# Interface edits in a nanobody modelled against a Lactobacillaceae STAS-like domain-containing protein

Target, a STAS-like domain-containing protein from Lactobacillaceae: MKKIELSFDSSLRGLVGFSYGKENFKEQVENQVNSNFDEEIEIIFPDNITRIASSFTQGFFNKLISTYGYYDVIKHVTVKTQSDGLTRRVFKGLE

Starting nanobody (the binder), numbered sequentially along the chain: QVQLQESGGGLVQPGGSLRLSCAASGRVDSTDLMSWFRQAPGKEREFVAVALSSPRKRFYADSVQGRFTVSRDDAKNTVYLQMNSLKPEDTAVYYCAIRSILGRFSDYDYWGQGTQVTVSS

Computed backbone of the complex, before any changes:
Amino acid sequence: MKKIELSFDSSLRGLVGFSYGKENFKEQVENQVNSNFDEEIEIIFPDNITRIASSFTQGFFNKLISTYGYYDVIKHVTVKTQSDGLTRRVFKGLE
Amino acid sequence: QVQLQESGGGLVQPGGSLRLSCAASGRVDSTDLMSWFRQAPGKEREFVAVALSSPRKRFYADSVQGRFTVSRDDAKNTVYLQMNSLKPEDTAVYYCAIRSILGRFSDYDYWGQGTQVTVSS
């Protein structure tokens, strides 16, 4: 399993915006994902992030979902945030 | 701990229908995956269907697409599998399983005991 620790400005508390999500996926994740998407990955949001809007989540996961499909993404991707509740809301935002 | 109780299996003729139910006791979050697997004699356990909280998020194995429908009732902590147009190759022990979305990968945290479905004339 590969762990990808995301980095954001330490003063940020919330992540919002589809384009911002896409940019962060491209900058921080895309070059670490195996082209076959057969490796399990854990995406780790830093603890200062306490809110993640569905717009950000949809943008962030857009390329993976459009390429491999929703079910294959949730089979291979785990998300860690500062709380179980926030993590569940990230996945709820993709449904 | 979550315990799963399956029901609705039985003997049915080809072309017939069955509805399986799986009731979960204990705490199940709406984001958890509620799934059906099956295992035919001499074969490995295989994925059949999965229901997420959104009605639009239902996924099926190719072999059952269009014939089986999975649904869930979060108020009752229950997942259902409507099986139509049954074929002899659908004969298997059917298992209900739950995976936390917080958990790693495709591991399922809880499994039922299984219910036998036999399709034979």

All structures were computed, and every effect on binding is a prediction drawn from the modelled interface rather than a measurement.

## The CDR3 tip and CDR2 position 59

Under the I101→S variant, interaction with the target was predicted to be disfavoured relative to the starting design, the initial baseline. In CDR3, I101 had rested against F91 on a target helix, whereas the serine variant could not be placed reliably. A small, polar side chain probably offered the aromatic ring too little nonpolar surface.

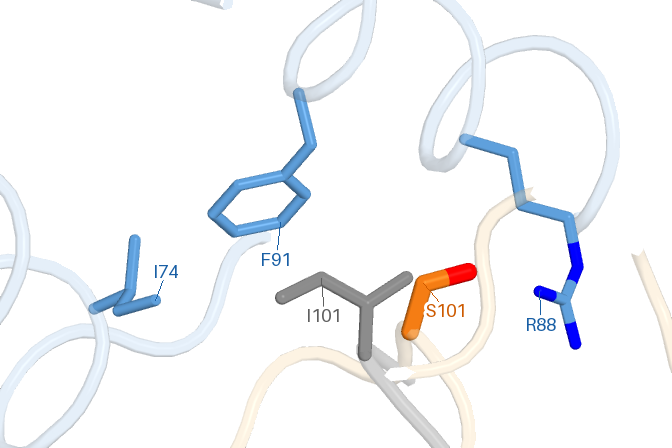
I101→S overlaid on the earlier pose near target I74, R88 and F91, with the old side chain gray, the new one orange and target residues blue. The close-ups each come from a single predicted structure, whose polar contacts are dashed; the text goes by what most predictions agree on, which may be fewer bonds.

L102→I, at the next CDR3 position, was rated neutral for predicted binding, and leucine was retained. Both isomers lay against the target's helical residues D84, T87 and R88, suggesting that either branching pattern fitted. Elsewhere, binder R99 lost its hydrogen bond to the backbone of target I74 without an evident net cost.

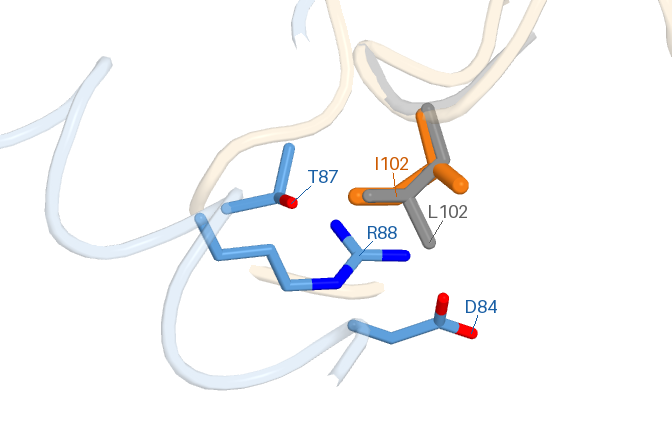
L102→I beside target D84, T87 and R88.

Modelled binding after L102→W moved downward from the baseline. Leucine's contacts with target D84, T87 and R88 gave way to an uncertain binding arrangement. Since isoleucine had been tolerated, the bulk of the indole ring was a plausible cause.

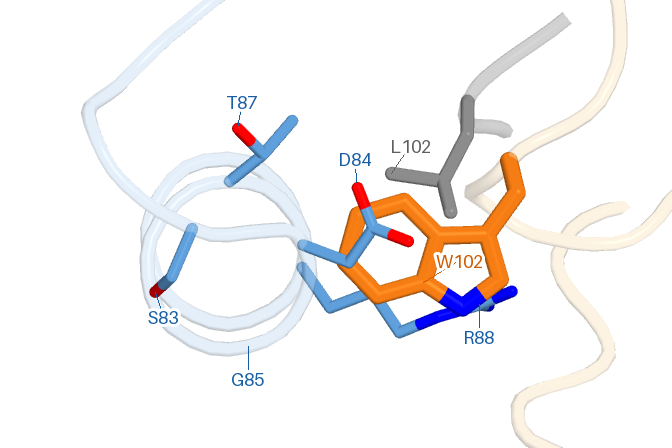
L102→W overlaid on the earlier pose near target D84, T87 and R88.

F59→I, in CDR2, probably impaired binding, according to the model. The phenylalanine had leaned on the helical target residues Y70 and Y71, and no dependable pose emerged with isoleucine. A shorter, branched side chain may have been a poor substitute for a flat ring against these tyrosines.

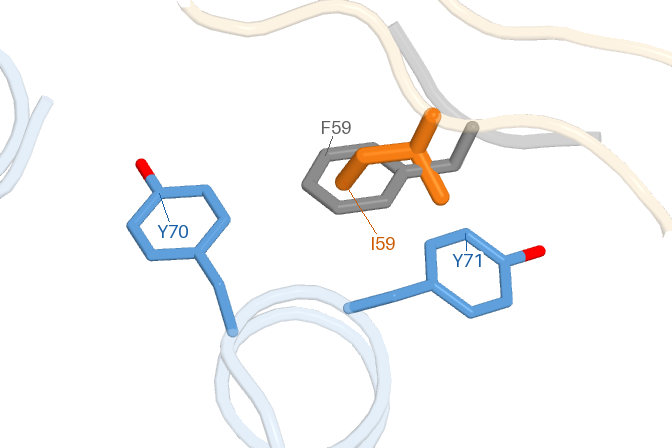
F59→I beside target Y70 and Y71.

## The CDR3 flanks and CDR2 position 57

With F105→N in CDR3, the computed interaction was favoured, and this variant became the baseline. Phenylalanine had pressed against E40 in a target loop, which asparagine only grazed. The gain therefore came with less contact, perhaps because a small polar amide suited the surroundings of a carboxylate better than a hydrophobic ring did.

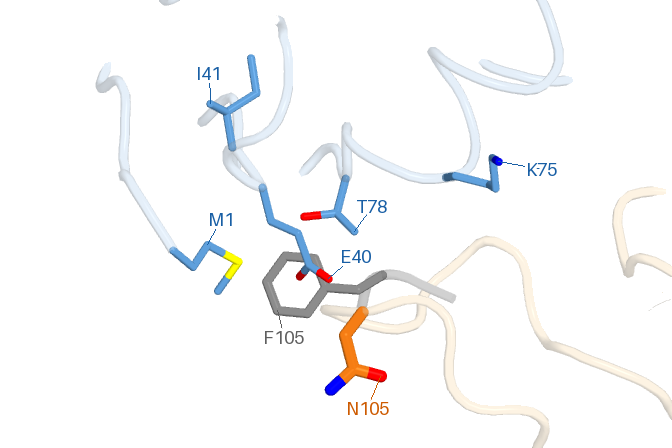
F105→N near target M1, E40, K75 and T78.

R99→W, also in CDR3, came out as a heavy loser for predicted binding. The arginine had donated a hydrogen bond to the backbone of target I74, and its replacement left the complex without a trustworthy pose. That bond had disappeared harmlessly with L102→I, so tryptophan's rigid bulk or the missing charge may have mattered more than the bond alone.

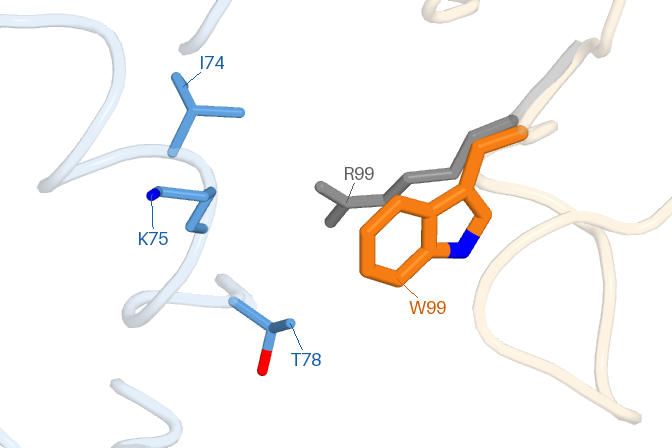
R99→W overlaid on the earlier pose near target I74, K75 and T78.

Per the model, binding after K57→H moved upward, and this CDR2 edit was carried forward. Like lysine, histidine contacted target Y70 and the chain-terminal E95. Binder R104 gained contact with target E40, while binder S54 lost a backbone hydrogen bond to E95. The imidazole ring may have fitted the tyrosine better than a flexible chain, although the contacts did not establish why the variant fared better.

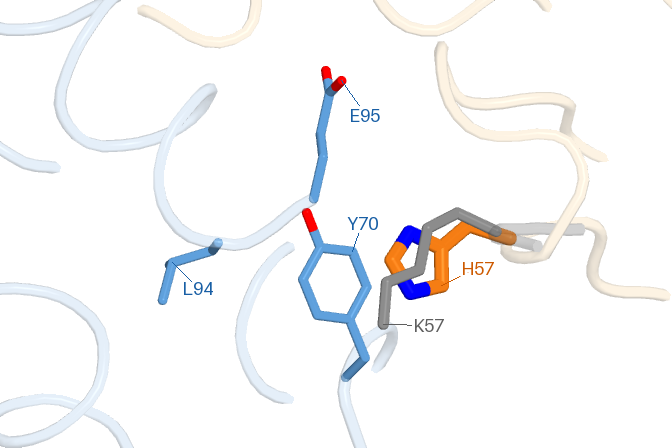
K57→H beside target Y70, L94 and E95.

## CDR1 and the middle of CDR2

D32→N in CDR1 was expected to impair binding severely. The aspartate had formed a salt bridge with target R88, and the asparagine variant yielded no reliable complex. Because the two side chains are nearly the same size and shape, the result pointed to the negative charge as the important feature.

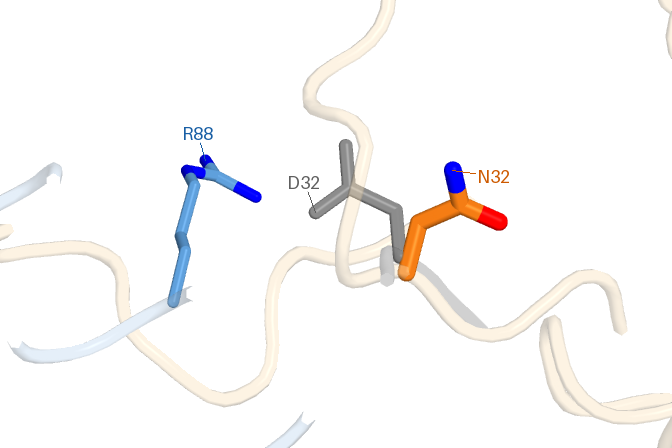
D32→N overlaid on the earlier pose near target R88.

Under the L52→W variant, the modelled interaction was strongly disfavoured. In the baseline, this CDR2 leucine sat against target Y70, but with tryptophan the nanobody's position became uncertain. Both residues are hydrophobic, so the larger ring system most likely lacked room against the target helix.

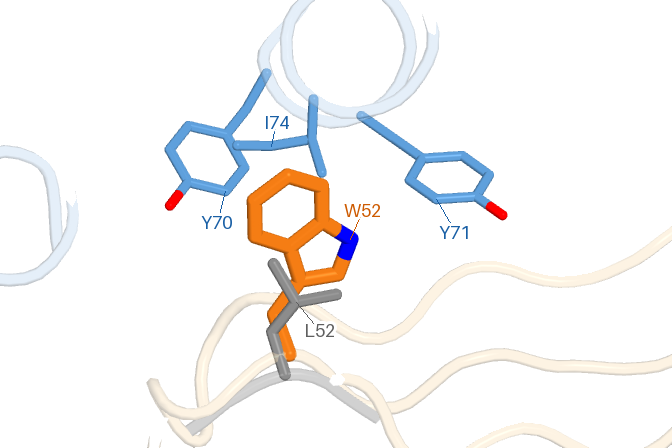
L52→W overlaid on the earlier pose near target Y70, Y71 and I74.

S53→R, next along CDR2, was a winner for predicted binding and joined the baseline. Serine had scarcely reached target K92 and E95, whereas arginine lay against both and formed a salt bridge with E95. It also brought a positive charge close to that of K92, but the added contact and ion pair apparently outweighed any repulsion.

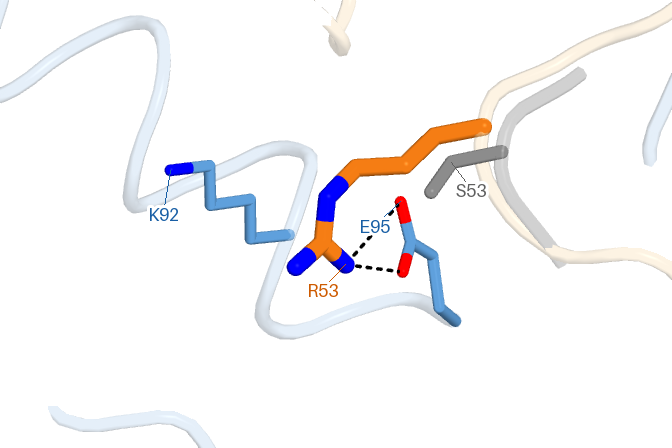
S53→R beside target K92 and E95.

## Around the target's R88 and I74

Computed binding after S100→D fell far below the baseline. This CDR3 serine had only brushed target R88, and the aspartate formed a salt bridge with it. However, binder D29 lost its packing and salt bridge with R88, and binder T31 lost its hydrogen bond to the same residue. The new ion pair seemed to come at the expense of a more valuable CDR1 network.

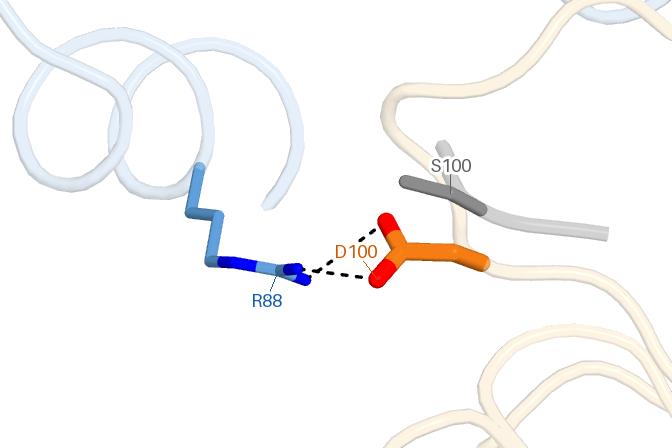
S100→D beside target R88.

L52→Y probably weakened binding greatly, by the model's estimate. In the baseline at this stage, the CDR2 leucine touched target Y70, Y71 and I74, while the tyrosine variant had no well-defined placement. Together with the tryptophan result, this suggested a site that fitted a compact aliphatic side chain but not a large aromatic one.

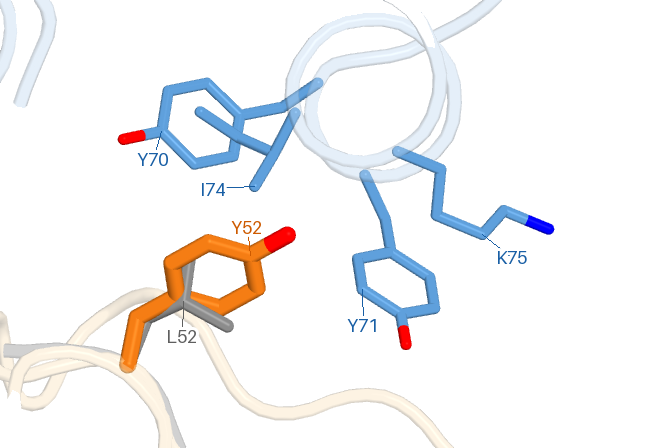
L52→Y overlaid on the earlier pose near target Y70, Y71, I74 and K75.

With I101→L in CDR3, interaction with the target was predicted to be heavily disfavoured. Leucine preserved isoleucine's contacts with target I74 and F91, so the local partners did not explain the drop. In CDR1, D29 gained a backbone hydrogen bond with target R88 but lost its packing and salt bridge there, and T31 lost its hydrogen bond. The altered branching may have unsettled the neighbouring R88 network.

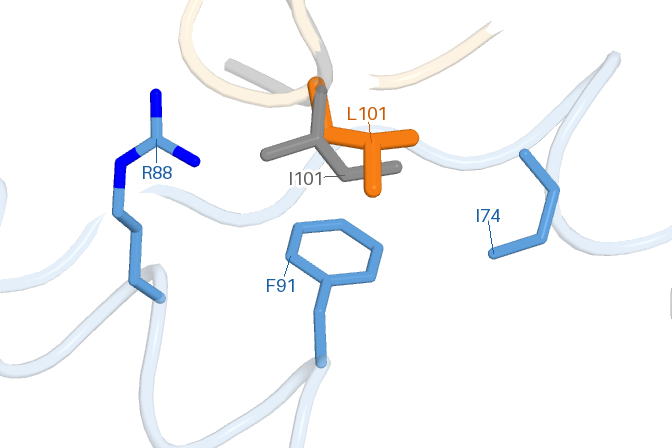
I101→L beside target I74, R88 and F91.

## CDR3 and CDR2 on either side of the target helices

R104→P in CDR3 was a major loser for modelled binding. Arginine had rested on M1 at the target's N-terminus, whereas proline contacted T78 in a strand. Binder L52 also lost contact with target I74, and binder R53 no longer sat close to the charge of target K92. Proline removes a long cationic side chain and restricts the backbone, and either change could have disturbed the fit.

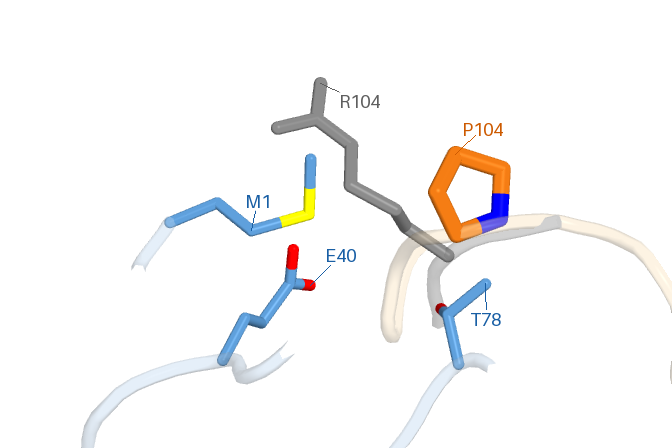
R104→P near target M1, E40 and T78.

After F59→Y in CDR2, predicted binding moved upward, and the variant became the baseline. Tyrosine kept phenylalanine's contacts with target Y70 and Y71, although binder framework residue F47 lost contact with Y71 and binder H57 with target E95. Retaining the ring fitted the aromatic preference suggested by F59→I. No hydrogen bond from the added hydroxyl was identified, so the contacts left the gain unexplained.

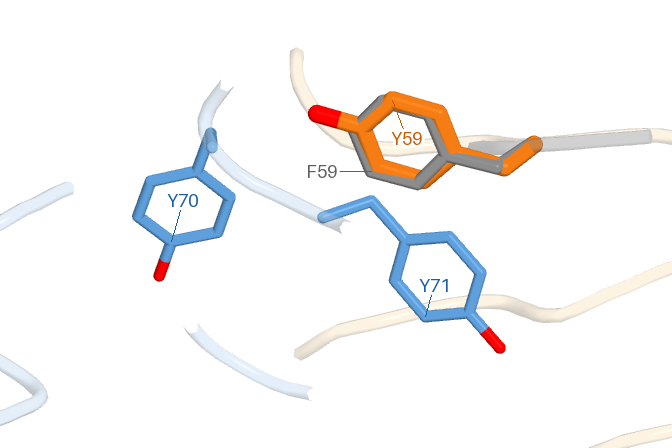
F59→Y beside target Y70 and Y71.

S100→R in CDR3 was expected to damage binding substantially. Where serine had made only glancing contact with target R88, arginine formed a backbone hydrogen bond with it, and the nanobody shifted. Binder I101 gained contacts with target D84 and R88, and binder L102 with target I74, but D29 and T31 in CDR1 lost their side-chain interactions with R88. Since opposite charges at position 100 had both disrupted this network, the site probably required a small, uncharged residue.

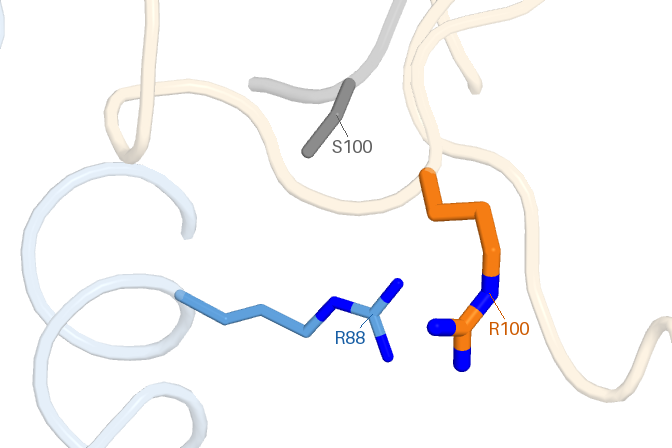
S100→R beside target R88.

Under the I101→V variant, the computed interaction was disfavoured. Valine, shorter by a carbon, still reached target F91 but no longer touched I74. Further along CDR3, S106 gained hydrogen bonds with target E40, while R104 lost contact with target M1 and E40, and N105 with target K75. With serine and leucine also predicted to be worse, position 101 appeared to depend on both the length and the branching of isoleucine.

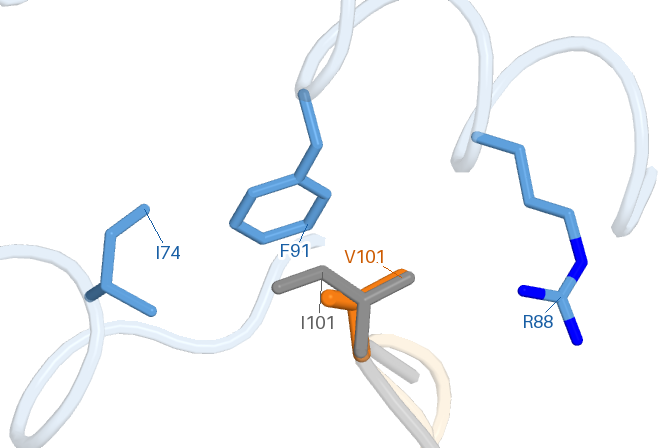
I101→V beside target I74, R88 and F91.

R53→K in CDR2 was a large loser for predicted binding, despite conserving the charge. Arginine's contacts with target K92 and E95, including the E95 salt bridge, disappeared, and lysine instead lay near the like charge of target R88. Binder F47 regained contact with target Y71, but binder D29 and T31 again lost their interactions with R88. Arginine's reach and broad guanidinium group may have been what held the charge towards E95.

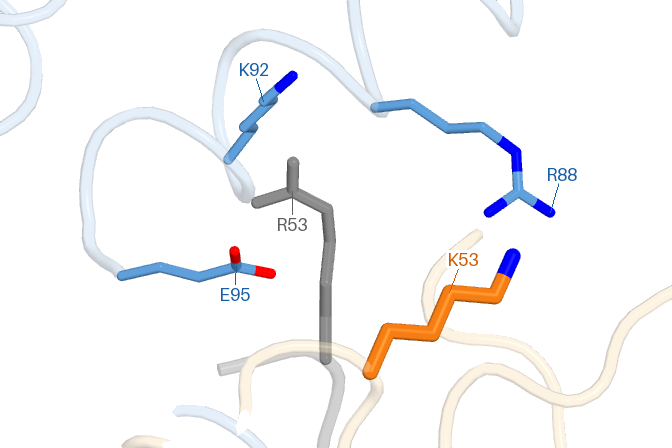
R53→K near target R88, K92 and E95.

## The resulting interface

The best design overall combined F105→N, K57→H, S53→R and F59→Y. Its predicted binding was far better than that of the starting nanobody, although confidence in the modelled interface was only moderate.

Final nanobody: QVQLQESGGGLVQPGGSLRLSCAASGRVDSTDLMSWFRQAPGKEREFVAVALRSPRHRYYADSVQGRFTVSRDDAKNTVYLQMNSLKPEDTAVYYCAIRSILGRNSDYDYWGQGTQVTVSS

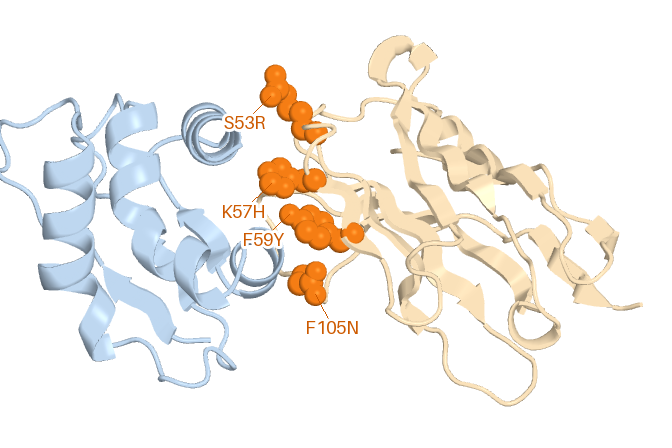
The whole final complex, with the target pale blue, the binder pale orange and the side chains that differ from the start as orange spheres.

The predictions favoured a binder that held target R88 through CDR1, using the acidic D29 and D32 and a hydrogen bond from T31. Neutralising D32 was costly, and the D29 and T31 interactions vanished in several of the poorest variants, even when the edit lay in another loop. A small, neutral serine at position 100 left this network intact.

Against the target helices, the predictions favoured closely fitted side chains: isoleucine at binder position 101 for I74 and F91, leucine or isoleucine at 102 for D84, T87 and R88, and leucine at 52 for Y70, Y71 and I74. Rings suited the target's tyrosines when supplied from binder positions 57 (histidine) and 59 (preferably tyrosine).

Among the polar contacts, arginine was preferred at binder position 53 for target E95, at 99 for the I74 backbone and at 104 for M1 and E40, with which it formed a salt bridge in the final model. Asparagine, which ended up against target K75, was preferred to phenylalanine at 105. The predictions argued against large aromatics at 52, 99 and 102, proline at 104, and charged replacements at 100. Even the conservative I101→L and R53→K were strongly disfavoured, so side-chain shape appeared to matter here as well as hydrophobicity and charge.